A proline in a loop, with a valine on a nearby strand, gives this site a small nonpolar patch bordered by polar side chains. The target is a quorum-sensing-regulated virulence factor from Pseudomonas, and the binder is a nanobody. All structures and binding effects described here are computed, not measured at the bench.

Target sequence: MLRLTVPSIALLLALPFSVQAASLKDFELNKMLKDVAQKSNETLPREINEHILEVAYTVEDNQLIDHLSVQSDYAQSMRDNPKVVYLQMGASVCRNVNYRKLMAQGAIMRYEFTENKSNRPVASVRFVESDCPKEPPAKKK

Starting nanobody, numbered sequentially rather than by an antibody scheme: QVQLVESGGGLVQAGGSLRLSCAASGSIKNTDRMGWYRQAPGKQRELVAAIFYNDLLVYADSVKGRFTLSRDNAKNTVYLQMNSLKPEDTAVYYCNVKKGENYWGQGTQVTVSS

This is the structural model for those sequences.
């Protein structure tokens, strides 16, 4: 059974920066994301749970890319259930205040899951602000 | 404490290649992370390439396909083969080992001229 949650970037915390527009210019956003990645990488790698190790952040344009390593026995469950991976990761991303702030500025949250030892891909998902509901979905009314 | 000695930096023309080496004082087995960061003047230090204890490899997208990280556990050494170098690769390259604590080399200058 898959239970996926996004790693917290709360270690980045609400950095005091001026939010002067709904979106930063691509260059300024890229620079901010590189700072986030640098700071996050200082404390990585870390275990997210017994199946998943968060290993590194990188940046490509306005994508903040979280690289995650998955134990081999869990990787097959993720490969077999790509829609569950997308939905669970999306729900977790959309509930995270810091990720929502970044996406509101134009960032793309990208998650790359790779099988440990083999380096074989397992899953790749990405999210932008428009993928999230305006309120956390508990249920449809 | 782990001591790290980098070598292989220098001046190279765009399109050229360099191979960086980082020799560690002691075993690099059971390290959390081992790899290379770089810092250009006035910019933040950024991850270039790293290998993790579970043999996972991560590359910055800007170097993927051009740079190759490898290691030789018997020699306690990690290597960065840098091909198709660009002026944007100009930076001081630092070897990094995380074994509980982070350890850094003093850095080696790579300069890519156009």
């Amino acid at each position: 059974m898959l239970r996926l949650t996004v790693p917290s970037i709360a270690l980045l915390l609400a950095l005091p920066f001026s939010v002067q527009a709904a979106s930063l210019k691509d260059f300024e956003l890229n620079k901010m994301l590189k700072d986030v990645a640098q700071k996050s990488n200082e404390t990585l790698p870390r275990e997210i749970n017994e199946h998943i190790l968060e290993v590194a952040y990188t940046v490509e344009d306005n994508q903040l890319i979280d690289h995650l390593s998955v134990q081999s026995d869990y990787a097959q469950s993720m490969r077999d259930n790509p829609k569950v991976v997308y939905l669970q990761m999306g729900a977790s991303v959309c509930r995270n205040v810091n990720y929502r702030k970044l996406m509101a500025q134009g960032a793309i949250m990208r998650y790359e899951f790779t099988e440990n030892k083999s380096n074989r891909p397992v899953a790749s998902v990405r999210f932008v602000e428009s993928d999230c509901p305006k309120e956390p979905p508990a249920k449809k009314k | 404490q782990v001591q790290l000695v980098e070598s292989g930096g220098g001046l190279v023309q765009a399109g050229g290649s360099l191979r960086l080496s980082c020799a560690a004082s002691g075993s690099i087995k059971n390290t959390d992370r081992m790899g290379w960061y770089r810092q250009a003047p006035g910019k933040q230090r950024e991850l270039v390439a790293a290998i993790f204890y579970n043999d996972l490899l991560v590359y910055a997208d800007s170097v993927k396909g051009r740079f190759t990280l490898s290691r030789d556990n018997a020699k306690n050494t990690v290597y960065l083969q840098m091909n198709s170098l660009k002026p944007e690769d100009t930076a001081v390259y630092y070897c990094n080992v995380k074994k509980g604590e982070n350890y850094w080399g003093q850095g080696t200058q790579v300069t890519v001229s156009s």

## Design 1: Phe52→Ile

The binder's Phe52, in CDR2, rests on that patch, the target's Pro45 and Val55. With isoleucine, the modelled interface improves. Ile52 keeps both partners, and the nanobody's framework gains contacts with target Lys34 and Thr58, although binder Asn54 and Leu56 lose some of theirs. A smaller hydrophobic side chain may let the nanobody settle differently. This design becomes the incumbent, the best so far and the basis for the next swap.

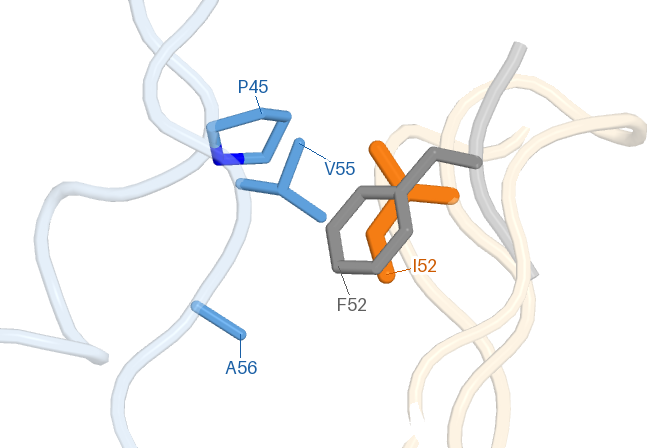
Phe52→Ile beside Pro45, Val55 and Ala56, with the old side chain gray, the new one orange and target residues blue. Each close-up shows one of several predicted models, with close polar atoms joined by dashes; some don't hold up in repeat predictions, and the text doesn't count them.

## Design 2: Ile52→Glu

Glutamate replaces the isoleucine lying against target Pro45 and Val55. The result is a far poorer predicted binder, with no reliable docked position. Burying a carboxylate against nonpolar groups probably costs hydration without offering anything in return.

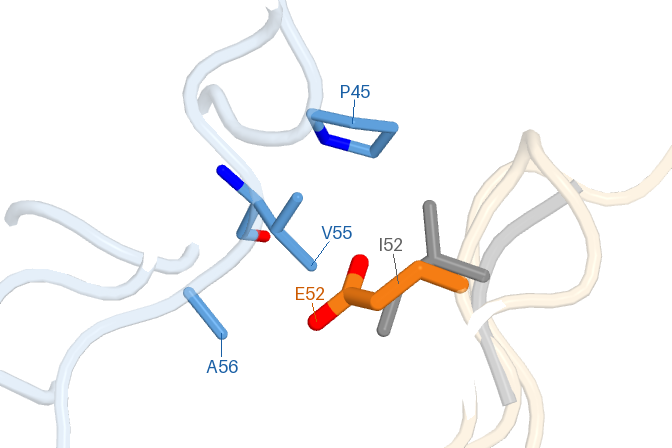
Ile52→Glu laid onto the earlier pose, with target Pro45, Val55 and Ala56.

## Design 3: Tyr53→Arg and Val58→Ile

In CDR2, Tyr53 touches the target's Pro45 and Leu53, while Val58 meets its Val55, Ala56 and His67. Together the swaps are predicted to weaken binding greatly, and no convincing complex emerges. Added charge at 53 or added bulk at 58 could be responsible.

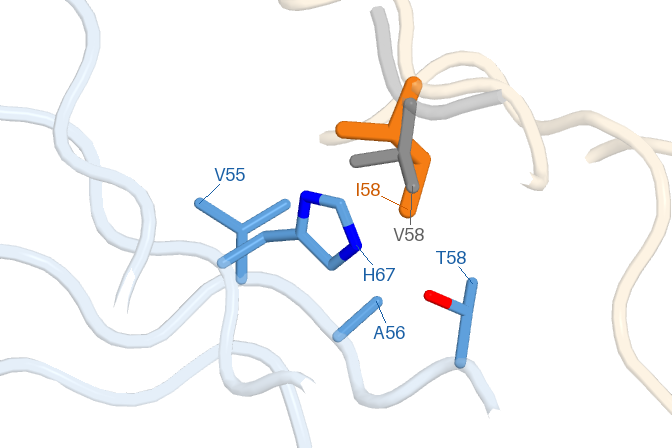
Val58→Ile laid onto the earlier pose, with target Val55, Ala56, Thr58 and His67.

## Design 4: Lys98→Ser

Lys98, in CDR3, only grazes target Glu42 and Leu44. The modelled interaction gets much weaker with serine, leaving the placement uncertain. Such light contacts do not explain this, though lysine might attract Glu42 from a distance or support its own loop.

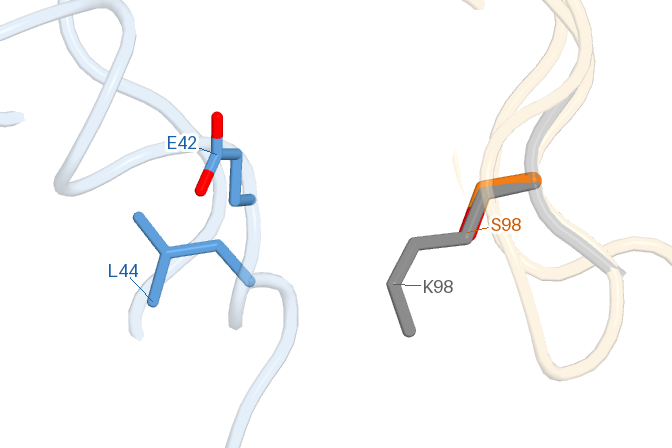
Lys98→Ser laid onto the earlier pose, with target Glu42 and Leu44.

## Design 5: Val58→Gln

This swap puts an amide where the binder's valine sits against target Val55, Ala56 and His67. The modelled interface deteriorates sharply, and no dependable pose is found. Glutamine may be too long and polar for this spot on the strands.

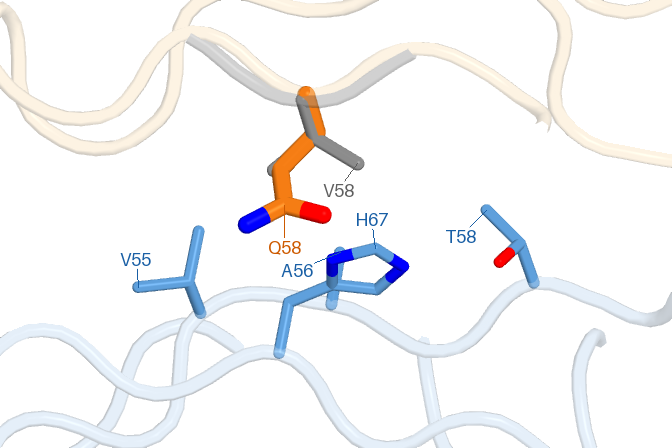
Val58→Gln laid onto the earlier pose, with target Val55, Ala56, Thr58 and His67.

## Design 6: Asp55→Leu

The binder's Asp55, in CDR2, hydrogen-bonds through its backbone to target Asn119. Leucine makes a much poorer predicted binder that cannot be placed with confidence. Since leucine has the same backbone atoms, that bond alone is no explanation. Aspartate may help shape the CDR2 turn.

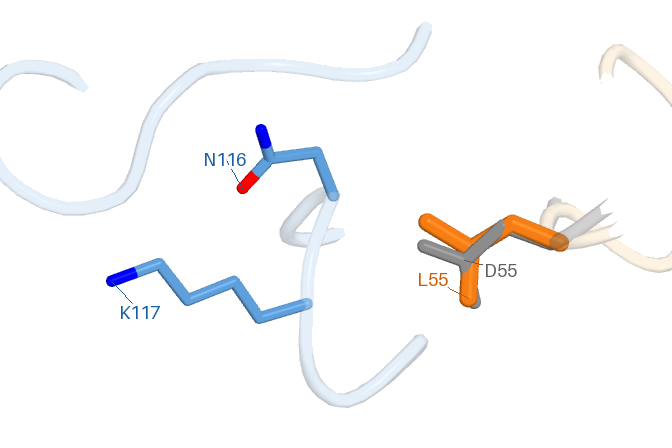
Asp55→Leu with target Asn116 and Lys117.

## Design 7: Tyr53→Ser

Serine takes the place of the binder ring that covers target Pro45 and Leu53. This is predicted to weaken binding severely, with no trustworthy arrangement of the two proteins. Serine is probably too short to reach across those nonpolar residues.

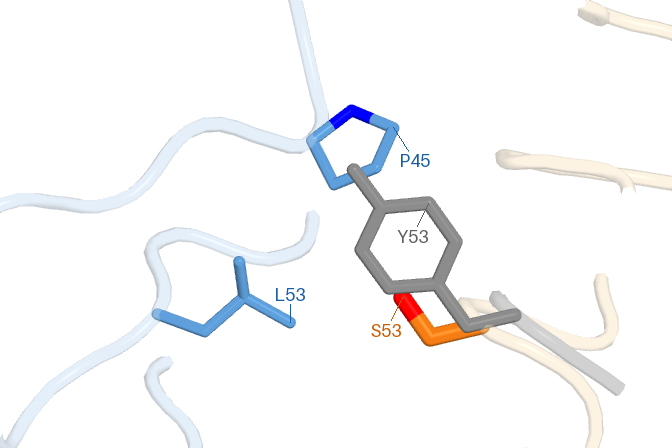
Tyr53→Ser with target Pro45 and Leu53.

## Design 8: Ile52→Trp and Asp55→Tyr

Aromatics replace both Ile52, on the target's Pro45 and Val55, and Asp55, whose backbone bonds to target Asn119. The modelled interaction gets far weaker and the docking becomes unreliable. Tryptophan may crowd the patch, or losing aspartate may be enough, as in design 6.

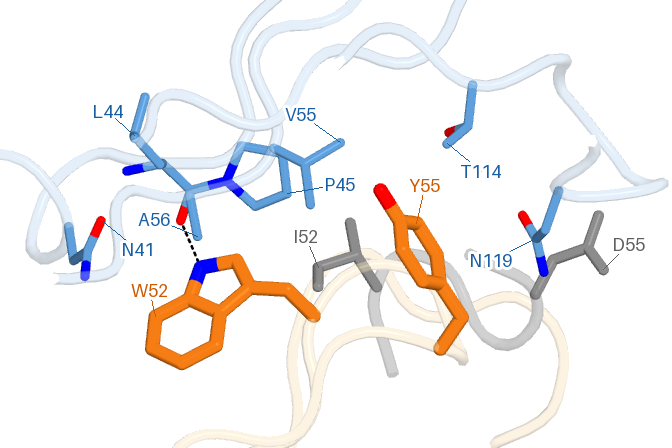
Ile52→Trp and Asp55→Tyr with target residues including Pro45, Val55 and Asn119.

## Design 9: Ile52→Leu

Here the binder residue facing target Pro45 and Val55 changes to its isomer. The modelled interface deteriorates badly, and no clear binding mode remains. Hydrophobicity alone seems insufficient, and exact shape may matter, but the contacts do not explain why phenylalanine is tolerated and leucine is not.

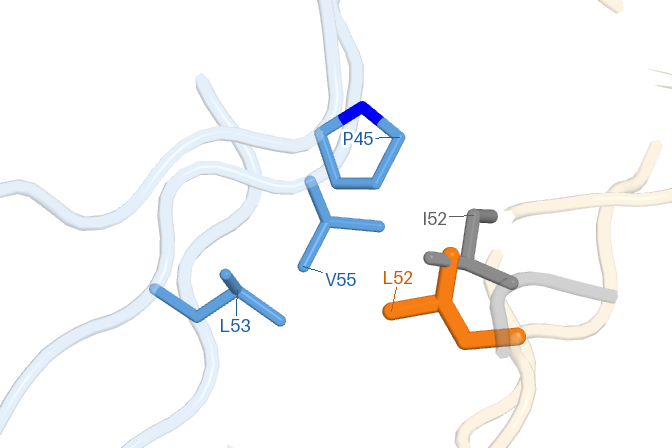
Ile52→Leu with target Pro45, Leu53 and Val55.

## Design 10: Leu56→Asn

Leu56, in CDR2, leans on the target's polar Ser69 and Asn116. With asparagine, the nanobody is a far better predicted binder. Asn56 hydrogen-bonds to target Ser69, Thr114 and Asn119, while binder Asn54 regains its bonds to Ser69 and the Lys117 backbone, and Ile52 reaches target Leu53. An amide of about leucine's size likely satisfies polar groups that leucine could only cover. The incumbent now carries Ile52 and Asn56.

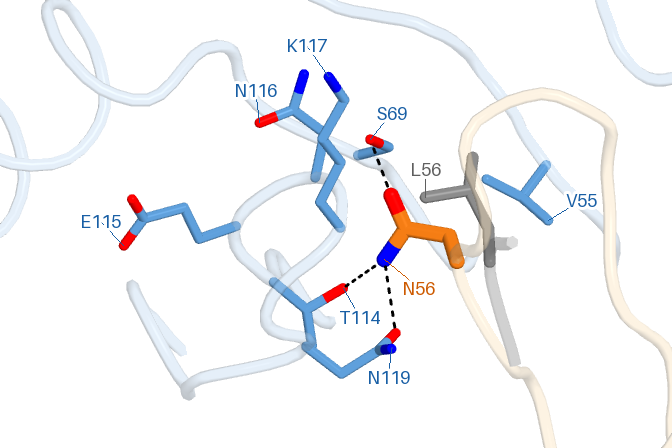
Leu56→Asn with target residues including Ser69, Thr114, Asn116 and Asn119.

## Design 11: Arg33→Gly

Arg33, in CDR1, hydrogen-bonds to the target backbone at Asn41 and Leu44, where a helix gives way to a loop. Without this side chain the modelled interaction gets much weaker, and no credible pose is left. Arginine suits the free carbonyls at a helix end, whereas glycine cannot reach them and may also loosen CDR1.

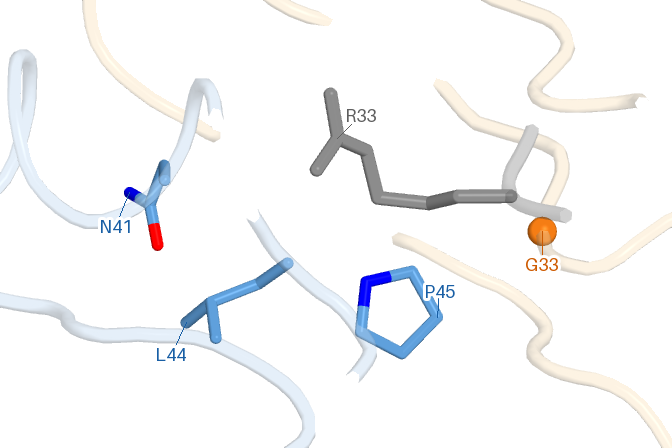
Arg33→Gly with target Asn41, Leu44 and Pro45.

## Design 12: Val58→Leu and Tyr59→Ser

The binder's Val58 contacts target Val55 and His67, and its neighbor Tyr59 just brushes His67. The pair is predicted to weaken binding greatly, leaving the complex poorly defined. Neither swap is isolated, but every larger residue tried at 58 has accompanied a steep decline, which suggests limited room.

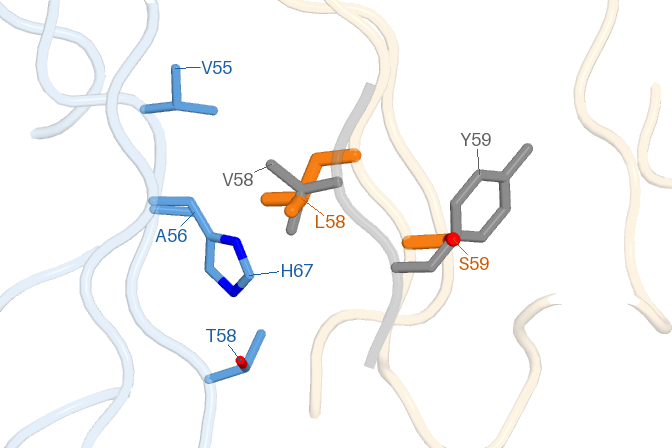
Val58→Leu and Tyr59→Ser with target Val55, Ala56, Thr58 and His67.

## Design 13: Tyr53→Gln and Asn54→Asp

The binder's Tyr53 lies on target Pro45 and Leu53, and its Asn54 hydrogen-bonds to target Ser69 and the Lys117 backbone. With both swapped, the modelled interface improves. Gln53 keeps tyrosine's partners, plausibly because it has the reach serine lacks. Asp54 makes no lasting target contact, but binder Asp55 now touches Lys117, and Asn56 bonds to target Asn116 while losing Thr114. These shifts do not clearly explain the gain, and neither swap can be credited alone. Both join the incumbent.

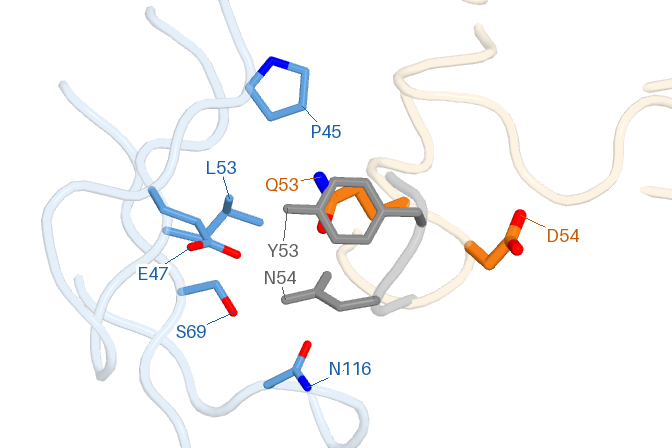
Tyr53→Gln and Asn54→Asp with target Pro45, Glu47, Leu53, Ser69 and Asn116.

## Design 14: Ile52→Tyr and Asn56→Phe

Ile52 sits on the target's Pro45 and Val55, while Asn56 touches Val55 and hydrogen-bonds to Ser69 and Asn116. Placing rings at both positions gives a much poorer predicted binder, docked in a different way. Tyr52 bonds to the target's Asn41 backbone and spreads over Leu44, Pro45, Val55 and Ala56, while Phe56 meets Val55 and His67. The new packing apparently fails to compensate for the altered pose and lost polar bonds.

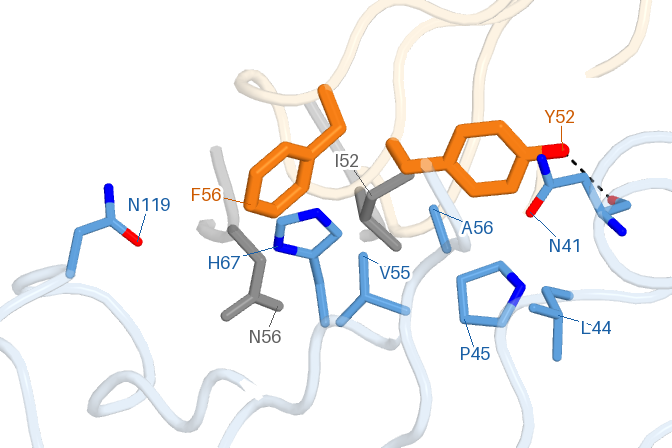
Ile52→Tyr and Asn56→Phe with target residues including Asn41, Pro45, Val55 and His67.

## Design 15: Ile52→Pro

Proline replaces the binder's isoleucine over target Pro45 and Val55. The modelled interaction gets weaker. Pro52 keeps Val55 but trades Pro45 for Leu53. Binder Arg33 and Asp54 gain contacts, yet Gln53 loses Pro45 and Asp55 loses Lys117 and Asn119. The rigid proline backbone may reshape CDR2.

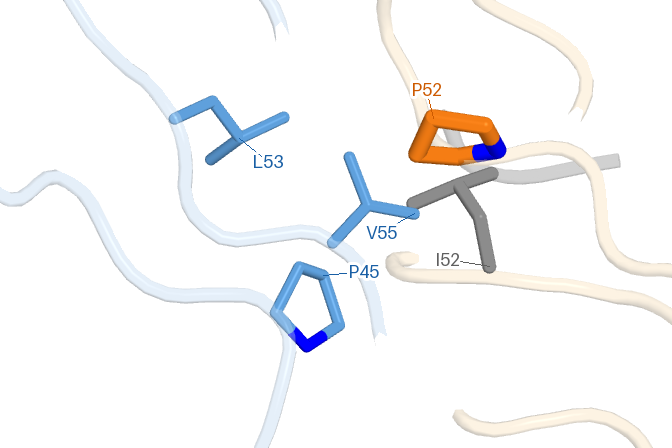
Ile52→Pro with target Pro45, Leu53 and Val55.

## Design 16: Asn56→Phe

This time Asn56, which touches target Val55 and bonds to Ser69 and Asn116, changes alone. The modelled interface deteriorates steeply. Phe56 lies against Val55, Ser69 and Thr114 without hydrogen-bonding, and the backbones of binder Asp55 and Leu57 lose their bonds to target Asn119. Like leucine, the ring seems ill-suited to these polar surroundings, and it could account for much of the decline in design 14.

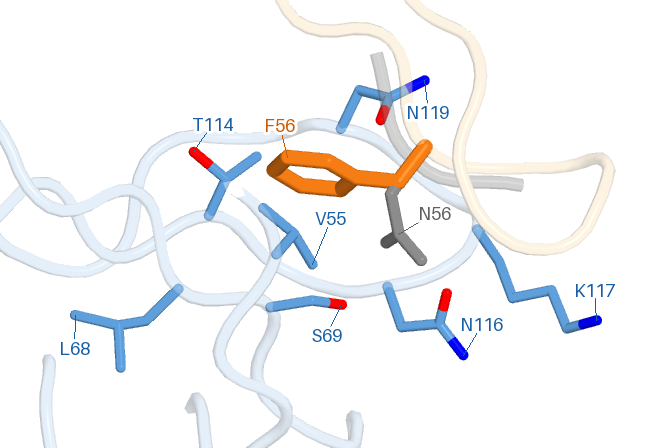
Asn56→Phe with target residues including Val55, Ser69, Thr114 and Asn119.

## What the target wants

The best overall is design 13, carrying Phe52→Ile, Tyr53→Gln, Asn54→Asp and Leu56→Asn. It is a far better predicted binder than the starting nanobody, with a confidently modelled interface.

Final sequence: QVQLVESGGGLVQAGGSLRLSCAASGSIKNTDRMGWYRQAPGKQRELVAAIIQDDNLVYADSVKGRFTLSRDNAKNTVYLQMNSLKPEDTAVYYCNVKKGENYWGQGTQVTVSS

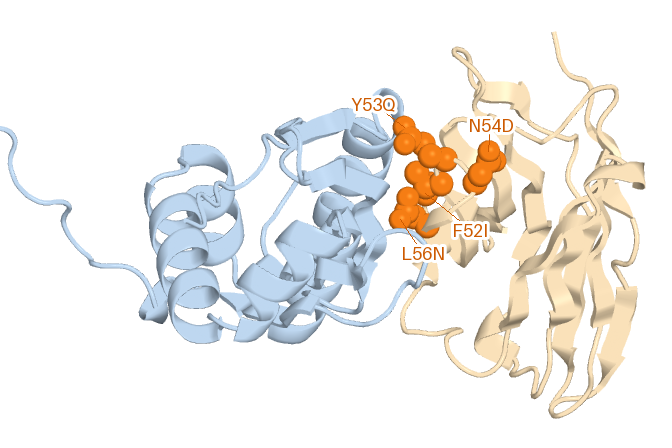
The final complex, with the target pale blue, the binder pale orange and side chains that differ from the start as orange spheres.

The predictions favor an interface centered on CDR2. Over the target's Pro45, Val55 and Leu53, they prefer isoleucine at binder position 52 and a side chain with reach at 53, either tyrosine or, alongside Asp54, glutamine. At 56 they favor a small amide that can hydrogen-bond to target Ser69 and the loop around Asn116. They also favor keeping Arg33 against the target backbone, a compact valine at 58, and Asp55 and Lys98, whose roles are less clear. Untested framework salt bridges, from binder Glu46 to target Lys34 and binder Asp61 to target Arg110, complete the modelled interface.

The predictions argue against glutamate, leucine or proline at 52, serine at 53, hydrophobic residues at 55 or 56, and probably anything larger than valine at 58.